Reading a nanobody interface through its replacements

The target is a MerR-family transcriptional regulator from Liquorilactobacillus satsumensis.

Target sequence: MYTIQKVAEIVQLSPHTVRFYAKKGLFPRITRDQHNVRLFSNKDLEYVEIVKALRTTGMSLRDIKKYIDLCEQGEATVEQRYQIMKAEVDKSAAKLAESHRQHELLAEKLKYYQQARLKGEKQIMWAPQHRWTVFNED

Starting nanobody, the first baseline, with each chain numbered sequentially from its first residue: EVQLVESGGGVVQPGGSLRLSCVASRISISFLTNAWYRQTPGNQRDWLATIFSSGTTVYADSVKGRFTVSRDNAKNTVYLQMNSLRPEDTALYYCRDILLGYWGQGTLVTVSS

Computed backbone of the complex, before any changes:
């Protein structure tokens, strides 16, 4: 059995984060000792690792709790769990597309300044008050 | 299409050693948390050890000090080093991925004279 402190060390989360997840009901099988201290089994560590992984995807705690509650119900909920994961995959795809657009913007700004550097355009002047420009000529 | 494939099982004398391998395909093992289990006929699968994504390992009391889990990310492989083997360690050994829920097919270890 593991305390919150030990769980946090094992999975590399803060004790505050582990306690917060426990308060949200994400670990339905944890117990408490005679001093009301939360105790995690080896199987509860698996749930902590799963919650940690799903949080990195941006999945909300509410949806993670729903998913875990469905897992605890067994085979009858496989379709519902599929639908939850499908929705998360769609959200992830949308984030990837947006992140790609953001990267393209920055990459183009970098190319702009790389050309400015290479042409020796140390006269990158502050544009007139309403715009900023790099160049002249060529 | 993710697969876990165990190997390294065989027949060994009491007191001997074996190293089991679990090779993952179509996913990097560095993103996974892996556990080893074993099963004897008519019994449930017993948890033996887990290696977390952090690299931290935990062991069942029955194998602590004799078994060691490690992984090699370059080979996409998790290992179970089994030392000081006993006849009671005779079982079918399984590799499992905790995050995705996949099981390997198992590799048989027999400890007998």
């Amino acid at each position: 059995m593991y305390t919150i402190q030990k769980v946090a060390e094992i999975v590399q989360l803060s004790p505050h984060t582990v306690r917060f997840y426990a308060k949200k009901g994400l670990f339905p099988r944890i117990t408490r000792d005679q001093h009301n201290v939360r105790l995690f089994s080896n199987k509860d560590l698996e749930y902590v690792e799963i919650v940690k992984a799903l949080r990195t995807t941006g999945m909300s705690l509410r949806d993670i709790k729903k998913y875990i509650d469905l897992c605890e119900q067994g085979e009858a909920t496989v379709e519902q769990r599929y639908q939850i994961m499908k929705a998360e995959v769609d959200k992830s795809a949308a984030k990837l597309a947006e992140s790609h657009r953001q990267h393209e913007l920055l990459a183009e700004k970098l190319k702009y300044y790389q050309q400015a550097r290479l042409k020796g355009e140390k006269q990158i002047m502050w544009a007139p008050q309403h715009r900023w420009t790099v160049f002249n000529e060529d | 299409e993710v697969q876990l494939v165990e190997s390294g099982g065989g027949v060994v004398q009491p007191g001997g050693s074996l190293r089991l391998s679990c090779v993952a395909s179509r996913i990097s093992i560095s993103f996974l948390t892996n556990a080893w289990y074993r099963q004897t006929p008519g019994n449930q699968r017993d948890w033996l050890a887990t290696i977390f994504s952090s690299g931290t390992t935990v062991y069942a009391d029955s194998v602590k000090g004799r078994f060691t889990v490690s992984r090699d990310n370059a080979k996409n492989t998790v290992y179970l080093q089994m030392n000081s083997l006993r006849p009671e360690d005779t079982a079918l050994y399984y590799c499992r991925d905790i995050l995705l829920g996949y099981w390997g097919q198992g590799t048989l270890v027999t400890v007998s004279s």

All structures and all changes in binding described here are computed by a model that scores predicted interfaces; none is measured.

The first design carries T33R/T56G, and it is predicted to improve binding. Position 33 is in CDR1, where the binder's T33 hydrogen-bonds to the target's E49. R33 stays against E49 and forms a salt bridge with it. Position 56 is in CDR2, where T56 hydrogen-bonds to the backbone of the target's I10 and rests against that residue; G56 leaves only a glancing contact. Two other binder contacts are lost, Y37 with E46 and L99 with E49, while S54 gains one with V11. The likely reason for the gain is charge, since a positive arginine suits a negative glutamate, but the two replacements are not tested apart. Both R33 and G56 enter the baseline.

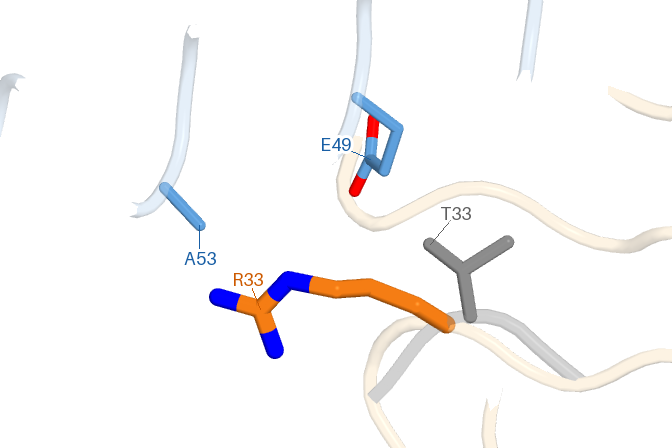
T33R in close-up with the target's E49 and A53; the old side chain is gray, the new one orange and the target's residues blue. The close-ups each come from a single predicted structure, whose polar contacts are dashed; a bond that most other predictions lack is treated as absent in the text.

The next design makes four replacements, S53E/S54D/G56D in CDR2 and L99P in CDR3. It is predicted to bind far more weakly. In the baseline, the binder's S53 hydrogen-bonds to the target's E49 through its backbone, with further hydrogen bonds to E49 and K52. S54 hydrogen-bonds to the backbone of I10 and touches V11 and Q12, and L99 rests on I50 and A53. With the replacements, the model finds no placement it can trust, so there are no new contacts to read. One plausible factor is that E53 brings a negative charge to a site beside the target's own negative E49. The four changes cannot be separated, and the baseline stands.

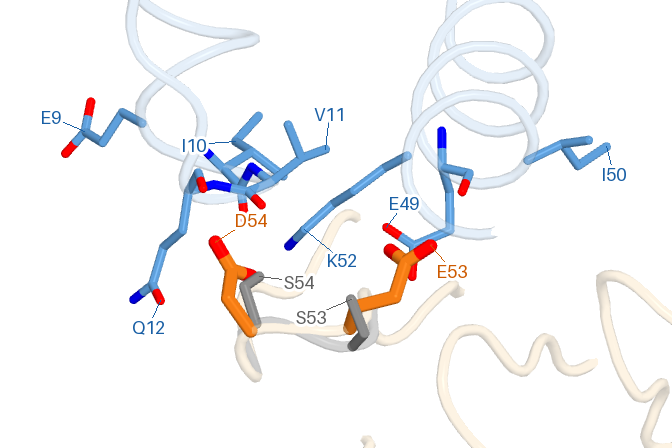
S53E and S54D, laid onto the earlier design's pose, with the target's I10, Q12, E49 and K52 among the residues drawn.

V58P/R96M changes one residue in CDR2 and one in CDR3. Predicted affinity is much lower. The binder's V58 sits against the target's Y2 and I10; P58 keeps Y2, gives up I10 and touches L45 instead. R96 forms a salt bridge with the target's E46, and M96 has no lasting contact with the target at all. S53 also loses its backbone hydrogen bond to E49, and S54 its contact with V11. The lost salt bridge probably matters, because methionine has no charge to offer E46, though P58 may share the blame. Neither replacement is kept.

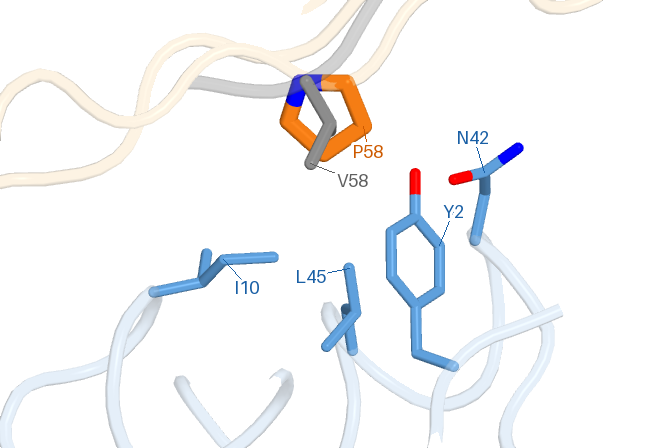
V58P in close-up with the target's Y2, I10, N42 and L45.

The next design combines R33D in CDR1 with F52T/S53F/S54P in CDR2. It is expected to be a much weaker binder. Here the binder's R33 has its salt bridge with the target's E49, and F52 lies across I10, V11, L45 and E49, the broadest contact in CDR2. S53 and S54 supply the hydrogen bonds to E49, K52 and the backbone of I10. The model again cannot place the altered binder reliably, so what replaces these contacts is unknown. R33D alone gives a reason for concern, since it sets a negative side chain where the baseline pairs a positive one with a glutamate. The baseline does not change.

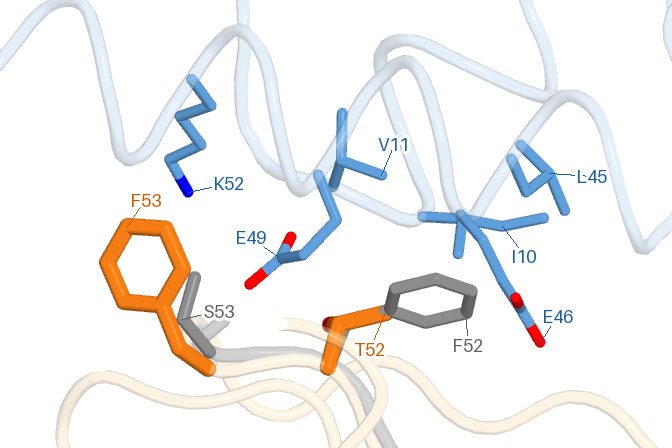
F52T and S53F, laid onto the earlier design's pose, with the target's I10, L45, E49 and K52 among the residues drawn.

V58I/I98V exchanges one greasy side chain for another at two positions, in CDR2 and CDR3. The design is predicted to bind better. The binder's V58 touches the target's Y2 and I10; I58 keeps both and adds N42 and L45. At position 98, I98 rests on E46, while V98 rests on E46 and E49. The larger isoleucine at 58 probably covers more of the target's surface, which would fit the gain, but the effect of V98 is not isolated. Both I58 and V98 join the baseline.

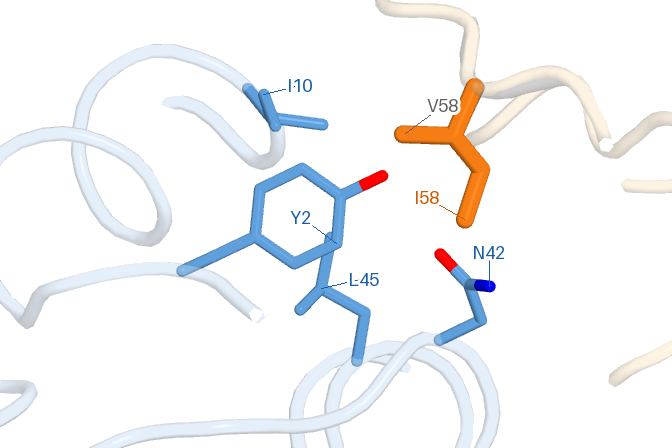
V58I in close-up with the target's Y2, I10, N42 and L45.

F52H/S53N/I58F/V98N touches three CDR2 positions and one in CDR3. This design is predicted to impair binding severely. In the baseline, the binder's F52 covers the target's I10, V11, L45 and E49, and I58 covers Y2, I10, N42 and L45. S53 hydrogen-bonds to E49, and V98 lies on E46 and E49. None of the four new side chains can be placed with confidence. Histidine and asparagine are more polar than the phenylalanine and valine they replace, which may suit these contacts poorly, but nothing here shows which change does the harm. All four replacements are dropped.

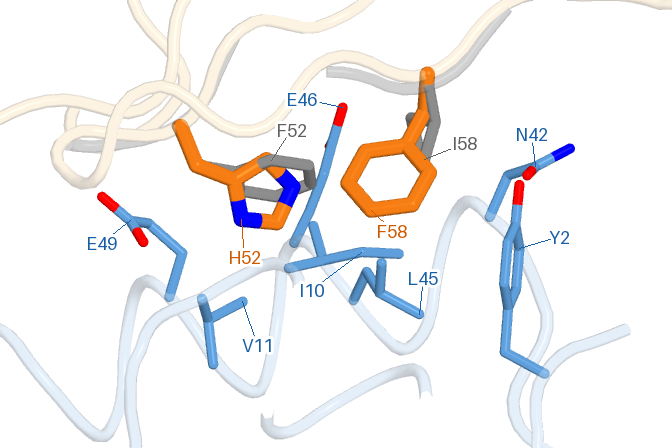
F52H and I58F, laid onto the earlier design's pose, with the target's Y2, I10, N42 and L45 among the residues drawn.

S53H/S54Y alters two neighbouring serines in CDR2. Predicted affinity falls a long way. The binder's S53 makes a backbone hydrogen bond and a further hydrogen bond to the target's E49; H53 has neither and only grazes Q12 and K52. Y54 does keep the hydrogen bond to the backbone of I10 and the contact with Q12, but not the one with V11. Nearby, F52 comes away from V11 and L45, and I58 from Y2. The larger side chains may be displacing their neighbours, which would explain why the damage spreads. Both serines remain in the baseline.

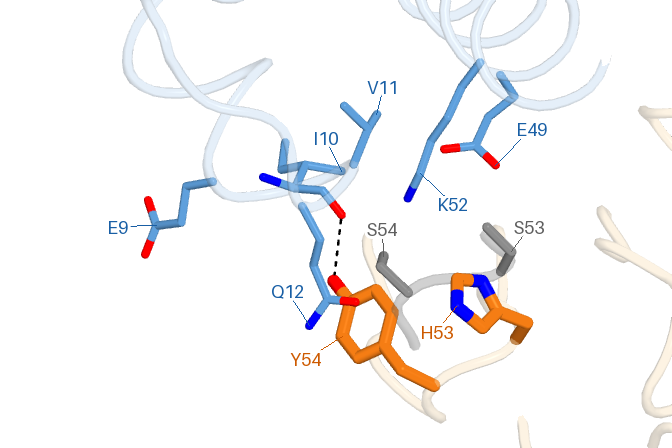
S53H and S54Y in close-up with the target's I10, Q12, E49 and K52 among the residues drawn.

The next design has S28T/I29V in CDR1 and V98I/L99W in CDR3. It is predicted to bind more tightly. Positions 28 and 29 have no lasting contact with the target before or after. At 98 the isoleucine returns and touches the target's E46 but not E49. At 99, the binder's L99 rests on I50 and A53, and W99 keeps both and reaches L54 as well. R96 also no longer lies close to the target's K43, which has the same charge. The larger, aromatic tryptophan is a reasonable explanation for the gain, though the four replacements arrive together. All four are carried forward.

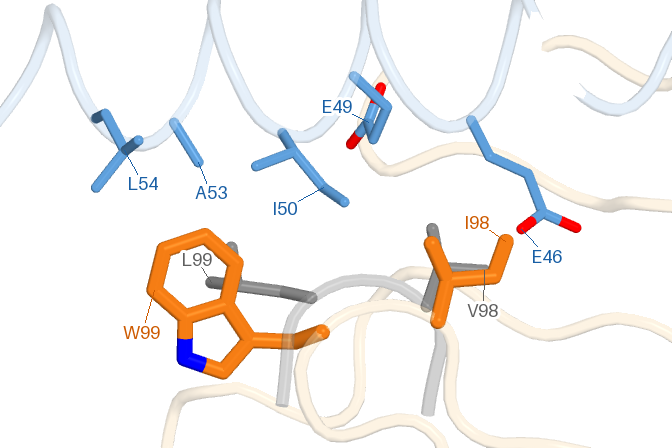
V98I and L99W in close-up with the target's E46, E49, I50, A53 and L54.

R33H/F52Y/S54K/I58T spreads its changes over CDR1 and CDR2. The design is predicted to bind far worse. H33 still touches the target's E49 but lacks the salt bridge of the binder's R33. Y52 keeps I10, L45 and E49 and loses V11. K54 stays on Q12 without the hydrogen bond to the backbone of I10, and T58 keeps Y2 and I10 but gives up N42 and L45. Every position loses something, and the smaller, more polar threonine probably covers the greasy surface less well. The share of each change is unknown, and the baseline stays as it is.

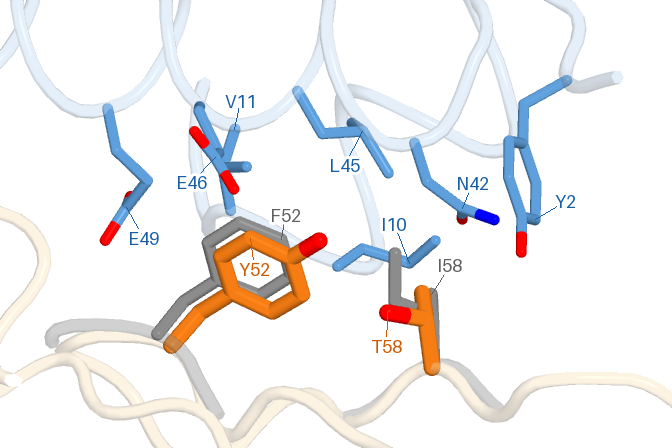
F52Y and I58T in close-up with the target's Y2, I10, N42 and L45 among the residues drawn.

R33T/G56I reverses one earlier change and tries a new side chain at the other site. It is expected to be a weaker binder. T33 hydrogen-bonds to the target's E49, but the salt bridge made by the binder's R33 is gone. I56 rests on I10, where G56 barely reaches it, and Y37 regains a hydrogen bond to E46. Against these gains, F52 and S54 both lose V11, and I58 loses L45. Losing the charge pairing with E49 is a likely cause, with the bulkier I56 as another possibility. R33 and G56 stay in the baseline.

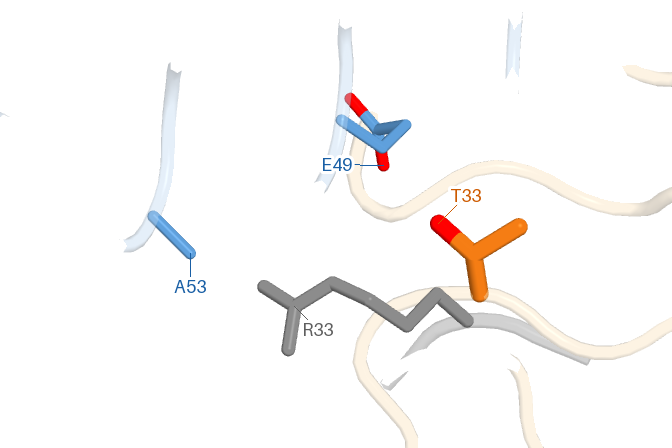
R33T in close-up with the target's E49 and A53.

F52R/S54P replaces two CDR2 residues. The design is predicted to bind much more weakly. R52 is not idle: it forms a salt bridge with the target's E49 and hydrogen-bonds to the backbone of I10. Yet the broad contact of the binder's F52 is lost, P54 has no lasting contact, and the whole binder shifts on the target. R33 no longer touches E49, and S53 loses its hydrogen bonds there. W47 now meets I10, and D61 pairs with the target's K6. The new charge pairing apparently does not make up for the lost greasy contact. F52 and S54 are retained.

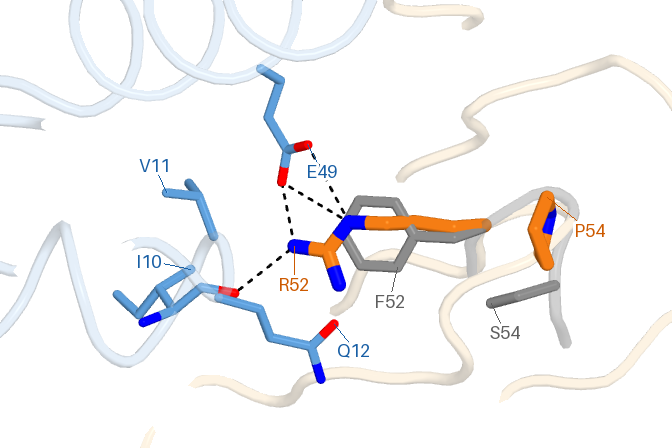
F52R and S54P, with the old binder laid onto the new pose, and the target's I10, V11, Q12 and E49.

R33M/S53H pairs a CDR1 change with one in CDR2. Predicted affinity is lower. M33 touches more of the target than the binder's R33 does, reaching E46, E49 and I50, but it cannot form a salt bridge. H53 keeps the backbone hydrogen bond to E49 and loses the other one. In CDR3, R96 loses its salt bridge with E46, and W99 its contact with A53. An uncharged side chain facing glutamates is a likely weakness, however many residues it touches. The baseline keeps R33 and S53.

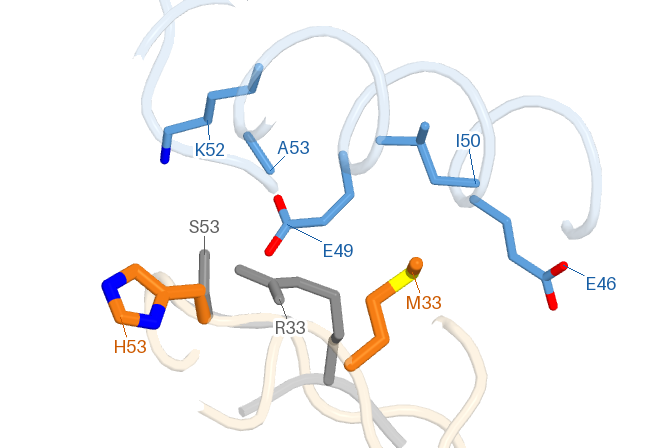
R33M and S53H in close-up with the target's E46, E49, I50 and K52 among the residues drawn.

R33T/F52L/T57Q/I98V reaches into all three CDRs. It is predicted to impair binding strongly. T33 hydrogen-bonds to the target's E49 without the salt bridge. L52 keeps I10 and E49 but loses V11 and L45. Q57 has no lasting contact, where the binder's T57 just grazes I10, and V98 touches E46 and I50. S53 gains a hydrogen bond to K52, while I58 loses I10. Leucine is greasy but lacks phenylalanine's aromatic ring, which may be why it covers less here. The four effects remain tangled, and none of the changes is adopted.

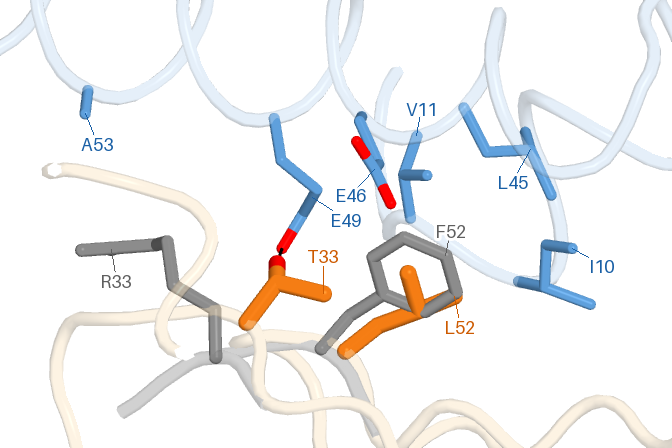
R33T and F52L in close-up with the target's I10, V11, L45 and E49 among the residues drawn.

F52L/I58P changes the two greasy residues of CDR2 together. Predicted affinity is far lower. L52 now touches only the target's E49, where the binder's F52 also covers I10, V11 and L45. P58 holds on to I10 and L45 but loses Y2 and N42. Both replacements are smaller than the originals, and the shrunken greasy contact probably accounts for much of the loss. F52 and I58 stay.

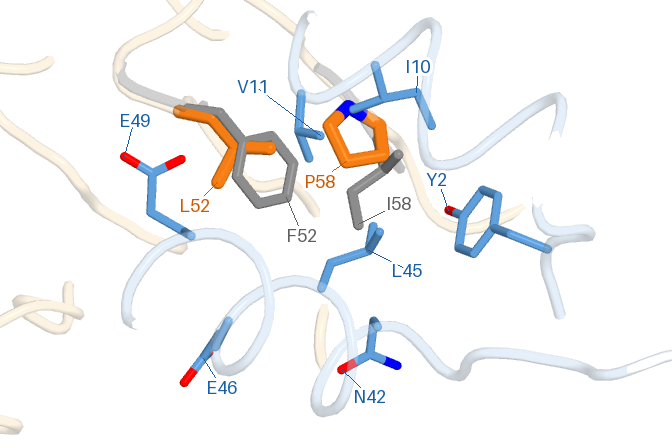
F52L and I58P in close-up with the target's Y2, I10, V11 and L45 among the residues drawn.

R33H/F52W again joins CDR1 to CDR2. The design is expected to be a much weaker binder. H33 touches the target's E49 without the salt bridge. W52 keeps I10, L45 and E49 and adds E46, but loses V11, and I58 loses L45. The missing charge pairing may contribute; the contacts of W52 alone do not explain so large a drop. The baseline is retained.

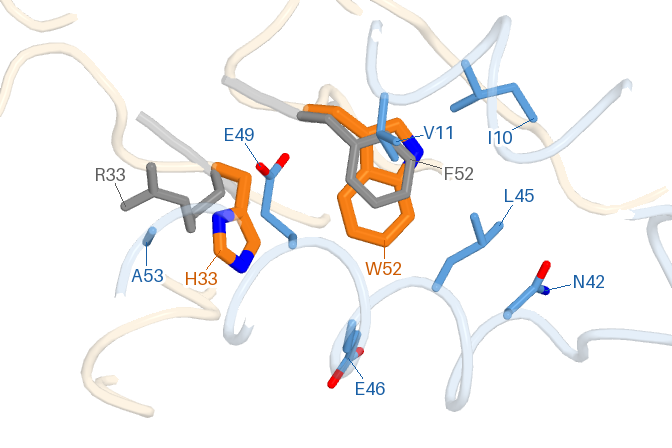
R33H and F52W in close-up with the target's I10, V11, L45 and E49 among the residues drawn.

The best design overall is therefore the baseline set by S28T/I29V/V98I/L99W, which also carries R33, G56 and I58. It is predicted to bind far more tightly than the starting nanobody.

Final sequence: EVQLVESGGGVVQPGGSLRLSCVASRITVSFLRNAWYRQTPGNQRDWLATIFSSGGTIYADSVKGRFTVSRDNAKNTVYLQMNSLRPEDTALYYCRDIWLGYWGQGTLVTVSS

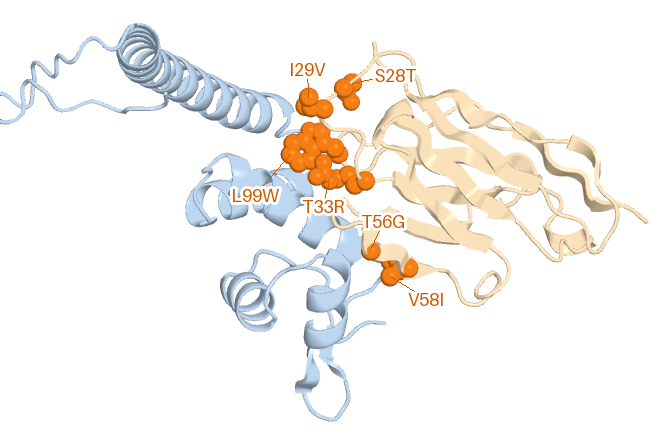
The whole final complex, with the target pale blue, the binder pale orange, and the side chains that differ from the start as orange spheres.

What does this target want from a binder? The predictions favor a positive charge facing its glutamates. At binder position 33, arginine pairs with E49, and aspartate, histidine, threonine and methionine all appear in weaker designs. At 96, arginine pairs with E46, and the one replacement tried, methionine, comes with a large loss.

Against the target's Y2, I10, V11, N42 and L45, the predictions favor greasy side chains that fit. Phenylalanine at 52 is the most consistent case: threonine, histidine, tyrosine, arginine, leucine and tryptophan all come with large losses. At 58, isoleucine is favored over valine, while proline, phenylalanine and threonine appear only in much weaker designs. Positions 53 and 54 favor small serines that hydrogen-bond to E49 and to the backbone of I10; every replacement tried at either position accompanies a loss. Glycine at 56 is compatible with the best design, though its own effect is unclear.

In CDR3, 98 accepts isoleucine or valine, and the predictions favor tryptophan at 99, where it also reaches L54. What to avoid, then, is negative charge near E49, lost charge pairing at 33 and 96, and any change at 52. Every design here combines replacements, so these are patterns across designs rather than isolated effects, and testing the changes singly would be the natural next step.